The target was a STAS/SEC14 domain-containing protein from Alphaproteobacteria, possibly one domain of a longer chain, and the binder was an antibody Fv made of a heavy chain (HC) and a light chain (LC).

Target sequence: MNLRLQPVQVATGSDDQESQLVFHEGFLVAVLVRLSDEHGADIGKWFLEAGFGRVDDPNPPIFADLDEAQAWITSQLA

Starting Fv sequence: VH: QVQLLESGAVLARPGTSVKISCKASGFLFFIAYIHWVKQRPGQGLEWIGGNNAISGTTMYDPKFQGRVTITADTSTSTVFMELSSLRSEDTAVYYCARFRFSGFAYWGQGTLVTVSS VL: DIQMTQSPSSLSASVGDRVTITCKASQDISNDLSWYQQKPEKAPKSLIYYADRLADGVPSRFSGSGSGTDYTLTISSLQPEDFATYYCLQSYGLPYTFGGGTKVEIK

Residues were numbered sequentially along each chain shown, not by an antibody scheme. Structures and binding effects alike came from computation; none was measured.

The site combined a nonpolar strand surface (Val33, Leu35, Phe47, Phe52) with loops rich in acidic residues: Asp16, Glu38, Asp42, Asp56 and Asp57, with Glu49 on a strand nearby. Pro58, Asn59 and Pro60 formed a further loop. In the starting model, HC Arg98 and HC Arg100 paired with target acids, HC Phe101 sat against Leu35, His39 and Phe47, and the LC reached Asp42, Asn59 and Pro58. Each mutant below was compared with the parent, the running design at that point.

### Mutant 1: HC 31 and HC 101

The substitutions were HC isoleucine 31 to leucine and HC phenylalanine 101 to tyrosine. Predicted affinity fell sharply, and the parent was kept. In the parent, Ile31 lay against Thr12, Glu49 and Ala50, while Phe101 covered Leu35, His39 and Phe47. The mutant's modelled placement was too uncertain to read contacts from, so the structure could not explain the loss or divide it between the two changes.

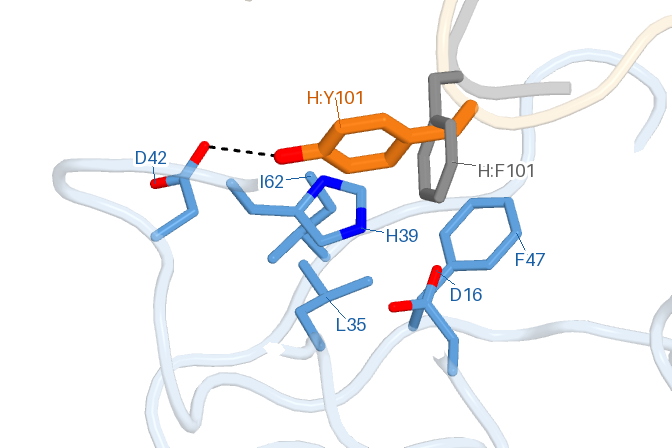
HC phenylalanine 101 to tyrosine near target Leu35, His39, Phe47 and Ile62, with the old side chain gray, the new one orange and target residues blue. Here and below, any dashes link polar atoms that lie close in one sampled model; a bond that most other predictions lack is treated as absent in the text.

### Mutant 2: HC 33 and LC 50

HC tyrosine 33 to arginine was combined with LC tyrosine 50 to lysine. The pair was predicted to improve binding, and this mutant became the parent. Tyr33 had hydrogen-bonded to Asp56 and the backbone of Gly51. Arg33 instead reached the backbones of Leu48, Glu49 and Asp57, and still touched Pro60. LC Tyr50 had rested on Ile62; Lys50 held no steady contact. A positive side chain probably suited the acidic surroundings of position 33, but the two effects were not yet separated.

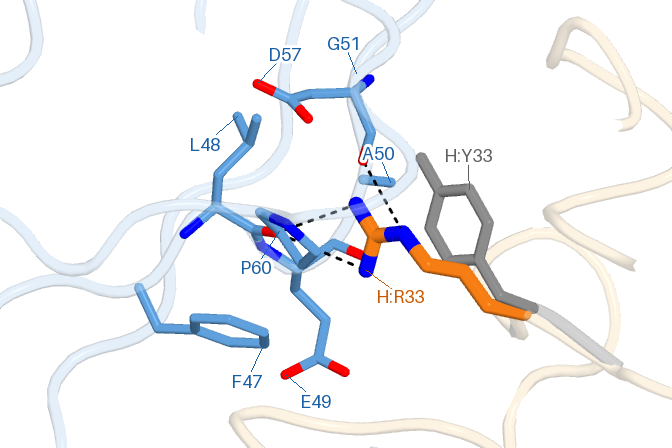
HC tyrosine 33 to arginine, shown with target Leu48, Glu49, Gly51, Asp57 and Pro60.

### Mutant 3: HC 33

Here HC arginine 33 was returned to tyrosine, alone. The mutant was predicted to bind far more weakly, and the parent stood. Tyr33 hydrogen-bonded to Asp56 and lay against Pro58, but the three backbone hydrogen bonds made by arginine disappeared. With LC Lys50 unchanged, this comparison isolated position 33: arginine was strongly preferred there, plausibly because its positive charge suited a neighborhood containing Glu49, Asp56 and Asp57.

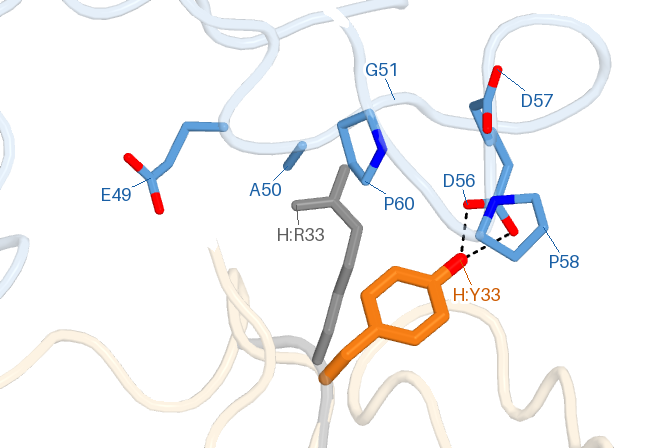
HC arginine 33 to tyrosine, shown with target Glu49, Gly51, Asp56, Asp57 and Pro58.

### Mutant 4: LC 32 and LC 91

The substitutions were LC aspartate 32 to leucine and LC serine 91 to alanine. Together they left predicted affinity about where it was, and the parent was retained. Neither original side chain made a firm contact in the parent model. Leu32 only grazed Asn59, while residue 91 hydrogen-bonded to Asn59 through its own backbone, a contact that does not need the serine hydroxyl. That may be why the loss of polarity cost so little.

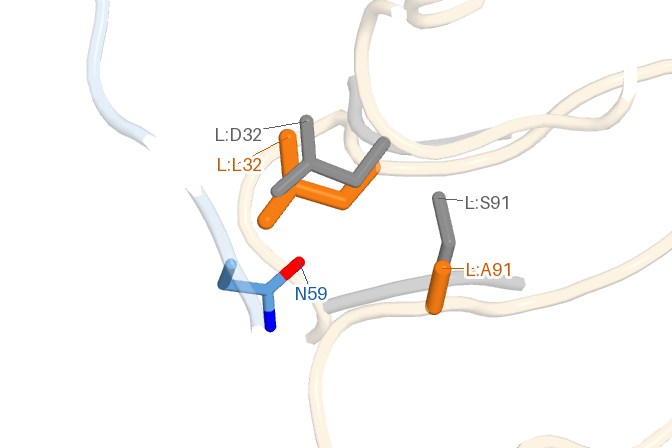
LC aspartate 32 to leucine and LC serine 91 to alanine, beside target Asn59.

### Mutant 5: HC 28

HC leucine 28 to phenylalanine was tested alone. The predicted effect was neutral, so the parent did not change. The backbone-to-backbone hydrogen bond between residue 28 and Ala11 survived, and the larger aromatic ring also touched Ala11. That extra contact brought no predicted gain, perhaps because alanine offers so little surface to cover.

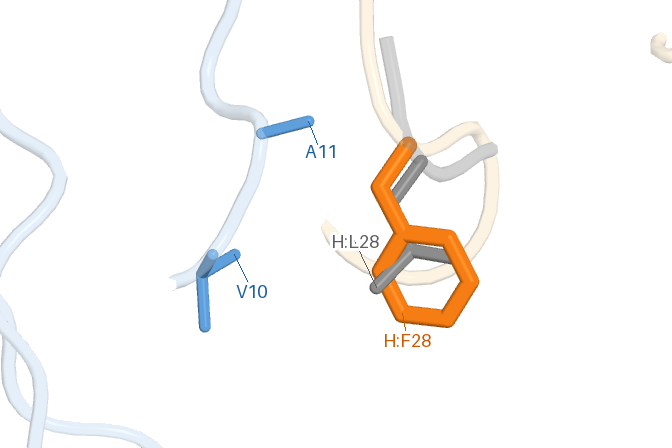
HC leucine 28 to phenylalanine, near target Val10 and Ala11.

### Mutant 6: HC 33 and LC 53

This mutant joined HC arginine 33 to tyrosine with LC arginine 53 to lysine. The predicted effect was strongly negative, and the parent remained in place. Tyr33 recovered hydrogen bonds to Asp56 and the Gly51 backbone but gave up arginine's contacts with the backbones of Leu48, Glu49 and Asp57. LC Lys53 kept the salt bridge to Asp42, as its positive charge would allow. The earlier single reversal at HC 33 had already shown a large loss, so the cost of lysine 53, if any, could not be judged.

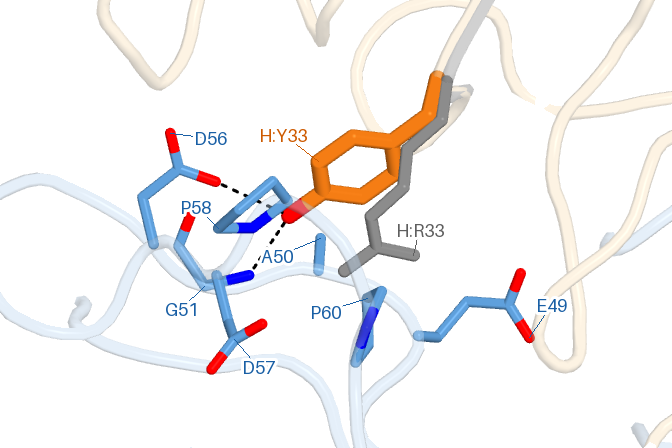
HC arginine 33 to tyrosine, shown with target Glu49, Gly51, Asp56, Asp57 and Pro60.

### Mutant 7: LC 50 and LC 96

LC lysine 50 to tyrosine accompanied LC tyrosine 96 to tryptophan. The mutant was predicted to bind more tightly than the parent and replaced it. Position 50 lacked a steady target contact both before and after. At position 96, a hydrogen bond to the Pro58 backbone gave way to contact between tryptophan and Pro58 itself. A broad aromatic surface often suits proline, which may have helped, although the pair was never split.

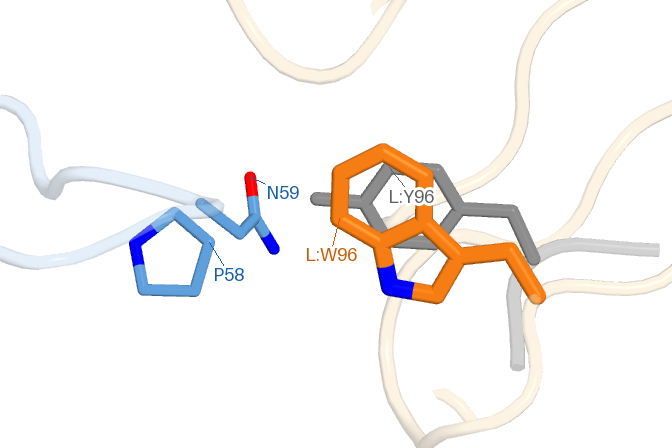
LC tyrosine 96 to tryptophan, beside target Pro58 and Asn59.

### Mutant 8: HC 100 and LC 91

HC arginine 100 to asparagine was paired with LC serine 91 to asparagine. Binding was predicted to be impaired, and the parent was kept. Arg100 had formed salt bridges with Asp16 and Glu49 and a hydrogen bond to Ser14; Asn100 merely brushed Phe47. LC Asn91 kept its backbone hydrogen bond to Asn59 and added one from its side chain. The lost charge pairing was the likelier source of the decline, but the combination left that unproven.

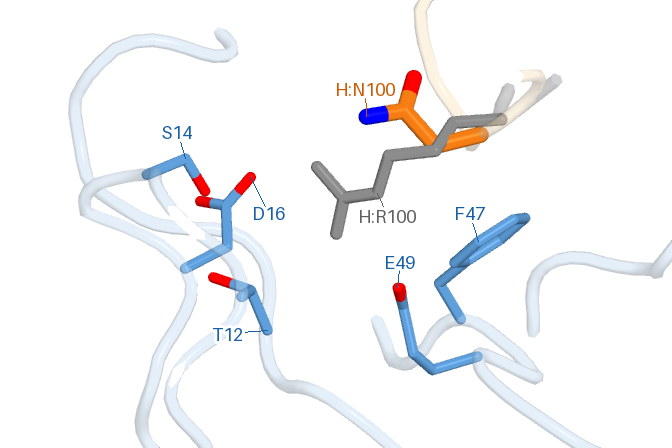
HC arginine 100 to asparagine, shown with target Ser14, Asp16, Phe47 and Glu49.

### Mutant 9: HC 101

HC phenylalanine 101 to leucine was made alone. Predicted affinity rose, and the mutant became the new parent. Phe101 had covered Leu35, His39 and Phe47; Leu101 kept Leu35 and Phe47, left His39 and met Ile62. A compact, nonpolar side chain probably matched these greasy neighbors well. HC Arg100 also gained contact with Asp16, Phe47 and Glu49 in the model, while HC Met59 left Pro58.

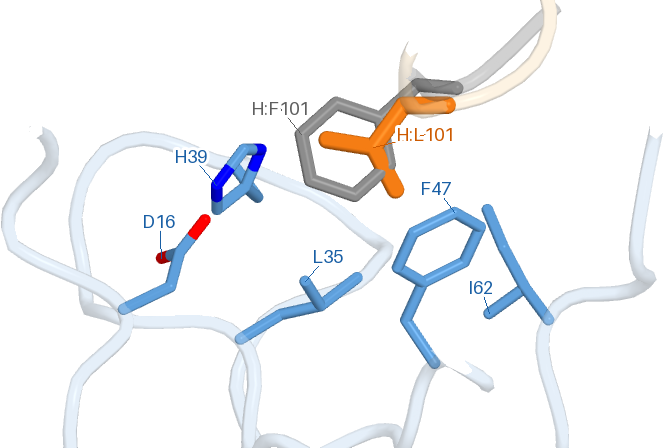
HC phenylalanine 101 to leucine, shown with target Leu35, His39, Phe47 and Ile62.

### Mutant 10: LC 32

LC aspartate 32 to leucine was examined by itself in the new parent. Predicted binding hardly moved, and the parent stayed. Asp32 now hydrogen-bonded to Asn59, a contact that leucine could not make; Leu32 only skimmed that residue. HC Ser102 gained a hydrogen bond to Asn59 in the mutant, which may have offset the loss.

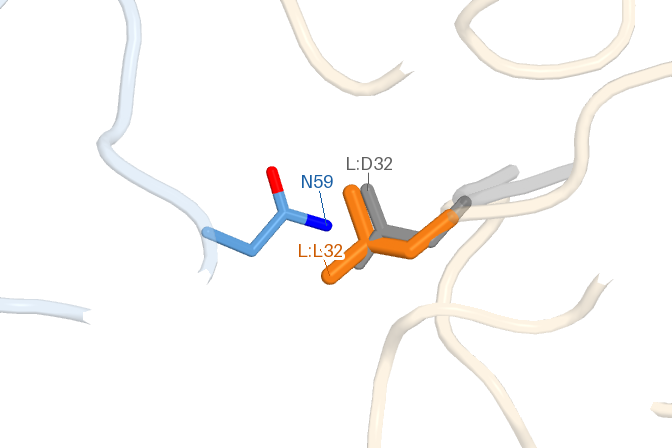
LC aspartate 32 to leucine, beside target Asn59.

### Mutant 11: HC 51 and LC 53

The changes were HC asparagine 51 to leucine and LC arginine 53 to tyrosine. This mutant was predicted to bind much more weakly, leaving the parent in place. Asn51 had hydrogen-bonded to Asp56 and touched Pro58; Leu51 held no steady contact. LC Tyr53 exchanged the salt bridge to Asp42 for hydrogen bonds to Asp42 and Lys45. Both positions thus lost a polar or charged side chain facing an acid, a plausible cause that could not be assigned to either one.

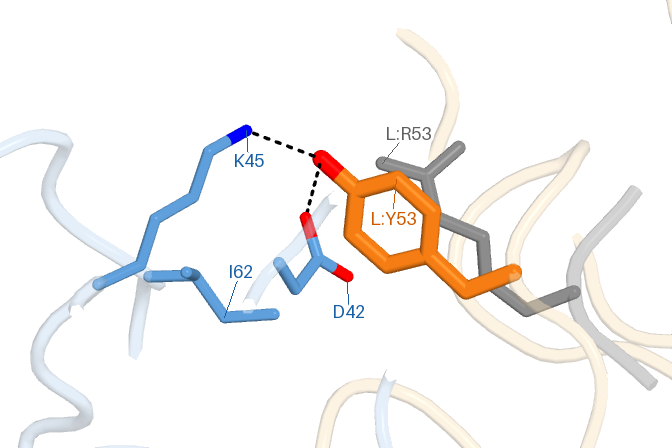
LC arginine 53 to tyrosine, shown with target Asp42, Lys45 and Ile62.

### Mutant 12: HC 31 and LC 53

HC isoleucine 31 to leucine was combined with LC arginine 53 to asparagine. Predicted affinity dropped heavily, and the parent was unchanged. Leu31 retained Thr12 and Glu49 but lost Ala50. LC Asn53 could still hydrogen-bond to Asp42, though without the charge needed for a salt bridge. HC Arg33 also lost its hydrogen bonds to the backbones of Leu48 and Glu49. The contributions remained entangled.

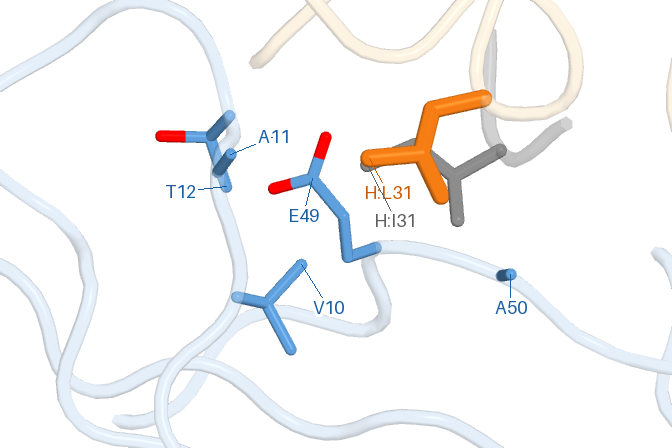
HC isoleucine 31 to leucine, shown with target Thr12, Glu49 and Ala50.

### Mutant 13: LC 91

LC serine 91 to alanine was tried alone. It produced no meaningful predicted change, and the parent was retained. The serine side chain's hydrogen bond to Asn59 was lost, but the one from the backbone of residue 91 persisted. The backbone contact was probably the more useful of the two.

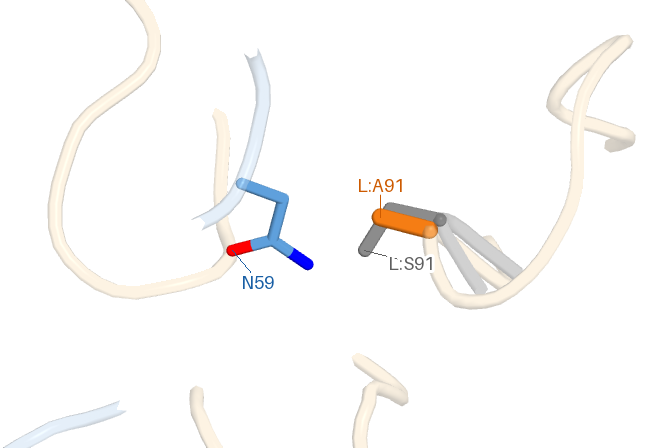
LC serine 91 to alanine, beside target Asn59.

### Mutant 14: HC 26

In this mutant, HC glycine 26 to asparagine was the only substitution. The predicted effect was flat, so the parent stood. Both residues came no closer than a light touch on Gly13, and the added polar side chain found no partner on the target.

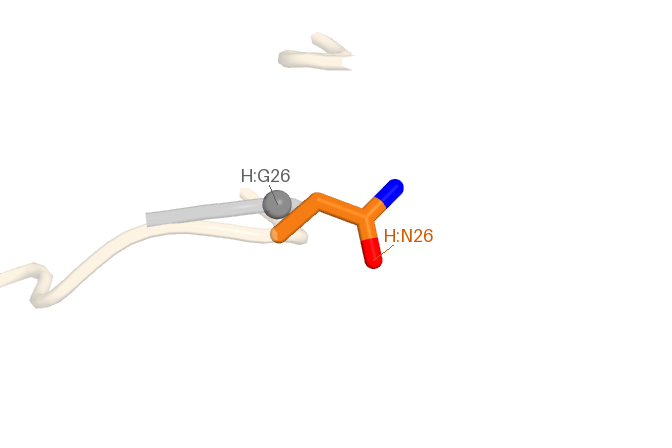
HC glycine 26 to asparagine, with no target residue close enough to be drawn.

### Mutant 15: LC 56

LC aspartate 56 to glutamate was tested alone. Predicted affinity held level, and the parent did not change. Either side chain placed a negative charge near Glu38, so the substitution preserved an unfavorable pairing rather than relieving it.

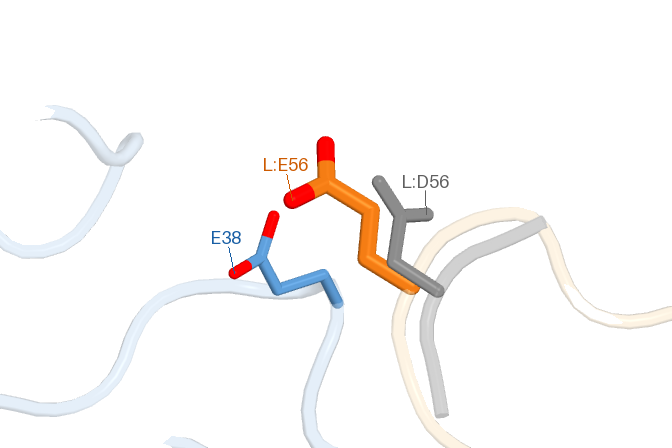
LC aspartate 56 to glutamate, near target Glu38.

### Mutant 16: HC 28 and HC 102

HC leucine 28 to isoleucine was joined with HC serine 102 to aspartate. The mutant was predicted to bind more weakly, and the parent was kept. Ile28 preserved the backbone hydrogen bond to Ala11 and touched that residue. Asp102 lost serine's faint contact with Asn59, and HC Arg100 no longer touched Asp16 or Phe47. Adding negative charge beside an acidic target may have hurt, but the pair was not separated.

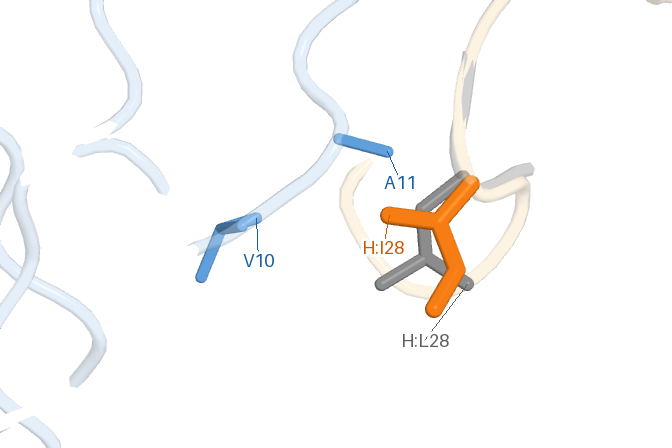
HC leucine 28 to isoleucine, near target Val10 and Ala11.

### The final design

The parent left standing was mutant 9, predicted to bind far more tightly than the starting Fv. It differed at three positions: HC Arg33, HC Leu101 and LC Trp96. LC 50 had returned to its original tyrosine.

Final Fv sequence: VH: QVQLLESGAVLARPGTSVKISCKASGFLFFIARIHWVKQRPGQGLEWIGGNNAISGTTMYDPKFQGRVTITADTSTSTVFMELSSLRSEDTAVYYCARFRLSGFAYWGQGTLVTVSS VL: DIQMTQSPSSLSASVGDRVTITCKASQDISNDLSWYQQKPEKAPKSLIYYADRLADGVPSRFSGSGSGTDYTLTISSLQPEDFATYYCLQSYGLPWTFGGGTKVEIK

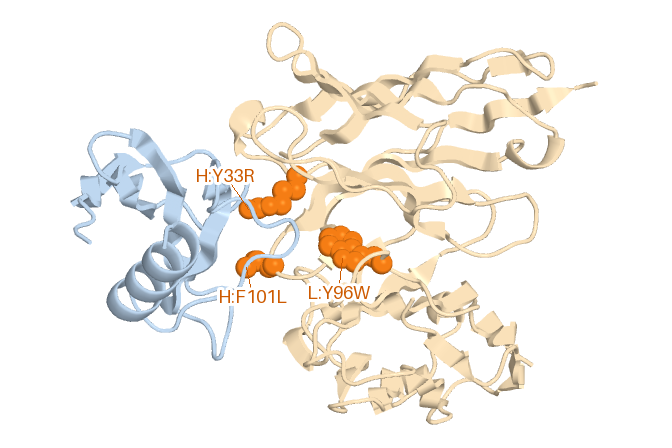
The whole final complex, with the target pale blue, the binder pale orange and the side chains that differ from the start as orange spheres.

### What this target wanted from a binder

The predictions favored positive charge facing the acidic loops and compact nonpolar groups over the strands. HC 33 gave the clearest lesson: arginine, reaching the backbones of Leu48, Glu49 and Asp57, was strongly preferred to tyrosine. At HC 101, leucine against Leu35, Phe47 and Ile62 was preferred to phenylalanine; tyrosine appeared only in a poor double mutant.

Other positions called for caution. Keeping arginine at HC 100, opposite Asp16 and Glu49, and at LC 53, opposite Asp42, was the favored course, as was keeping HC Asn51 near Asp56 and HC Ile31 against Thr12, Glu49 and Ala50. Their replacements all occurred in weaker mutants, but always alongside another change. Tryptophan at LC 96, against Pro58 and Asn59, was favored only as part of a pair.

Alanine at LC 91, leucine at LC 32, asparagine at HC 26, glutamate at LC 56 and phenylalanine at HC 28 were all tolerated without predicted benefit, so these positions offered freedom more than affinity. The predictions advised against giving up arginine at HC 33 and, more tentatively, against removing positive charge elsewhere near the target's acids or adding negative charge at HC 102.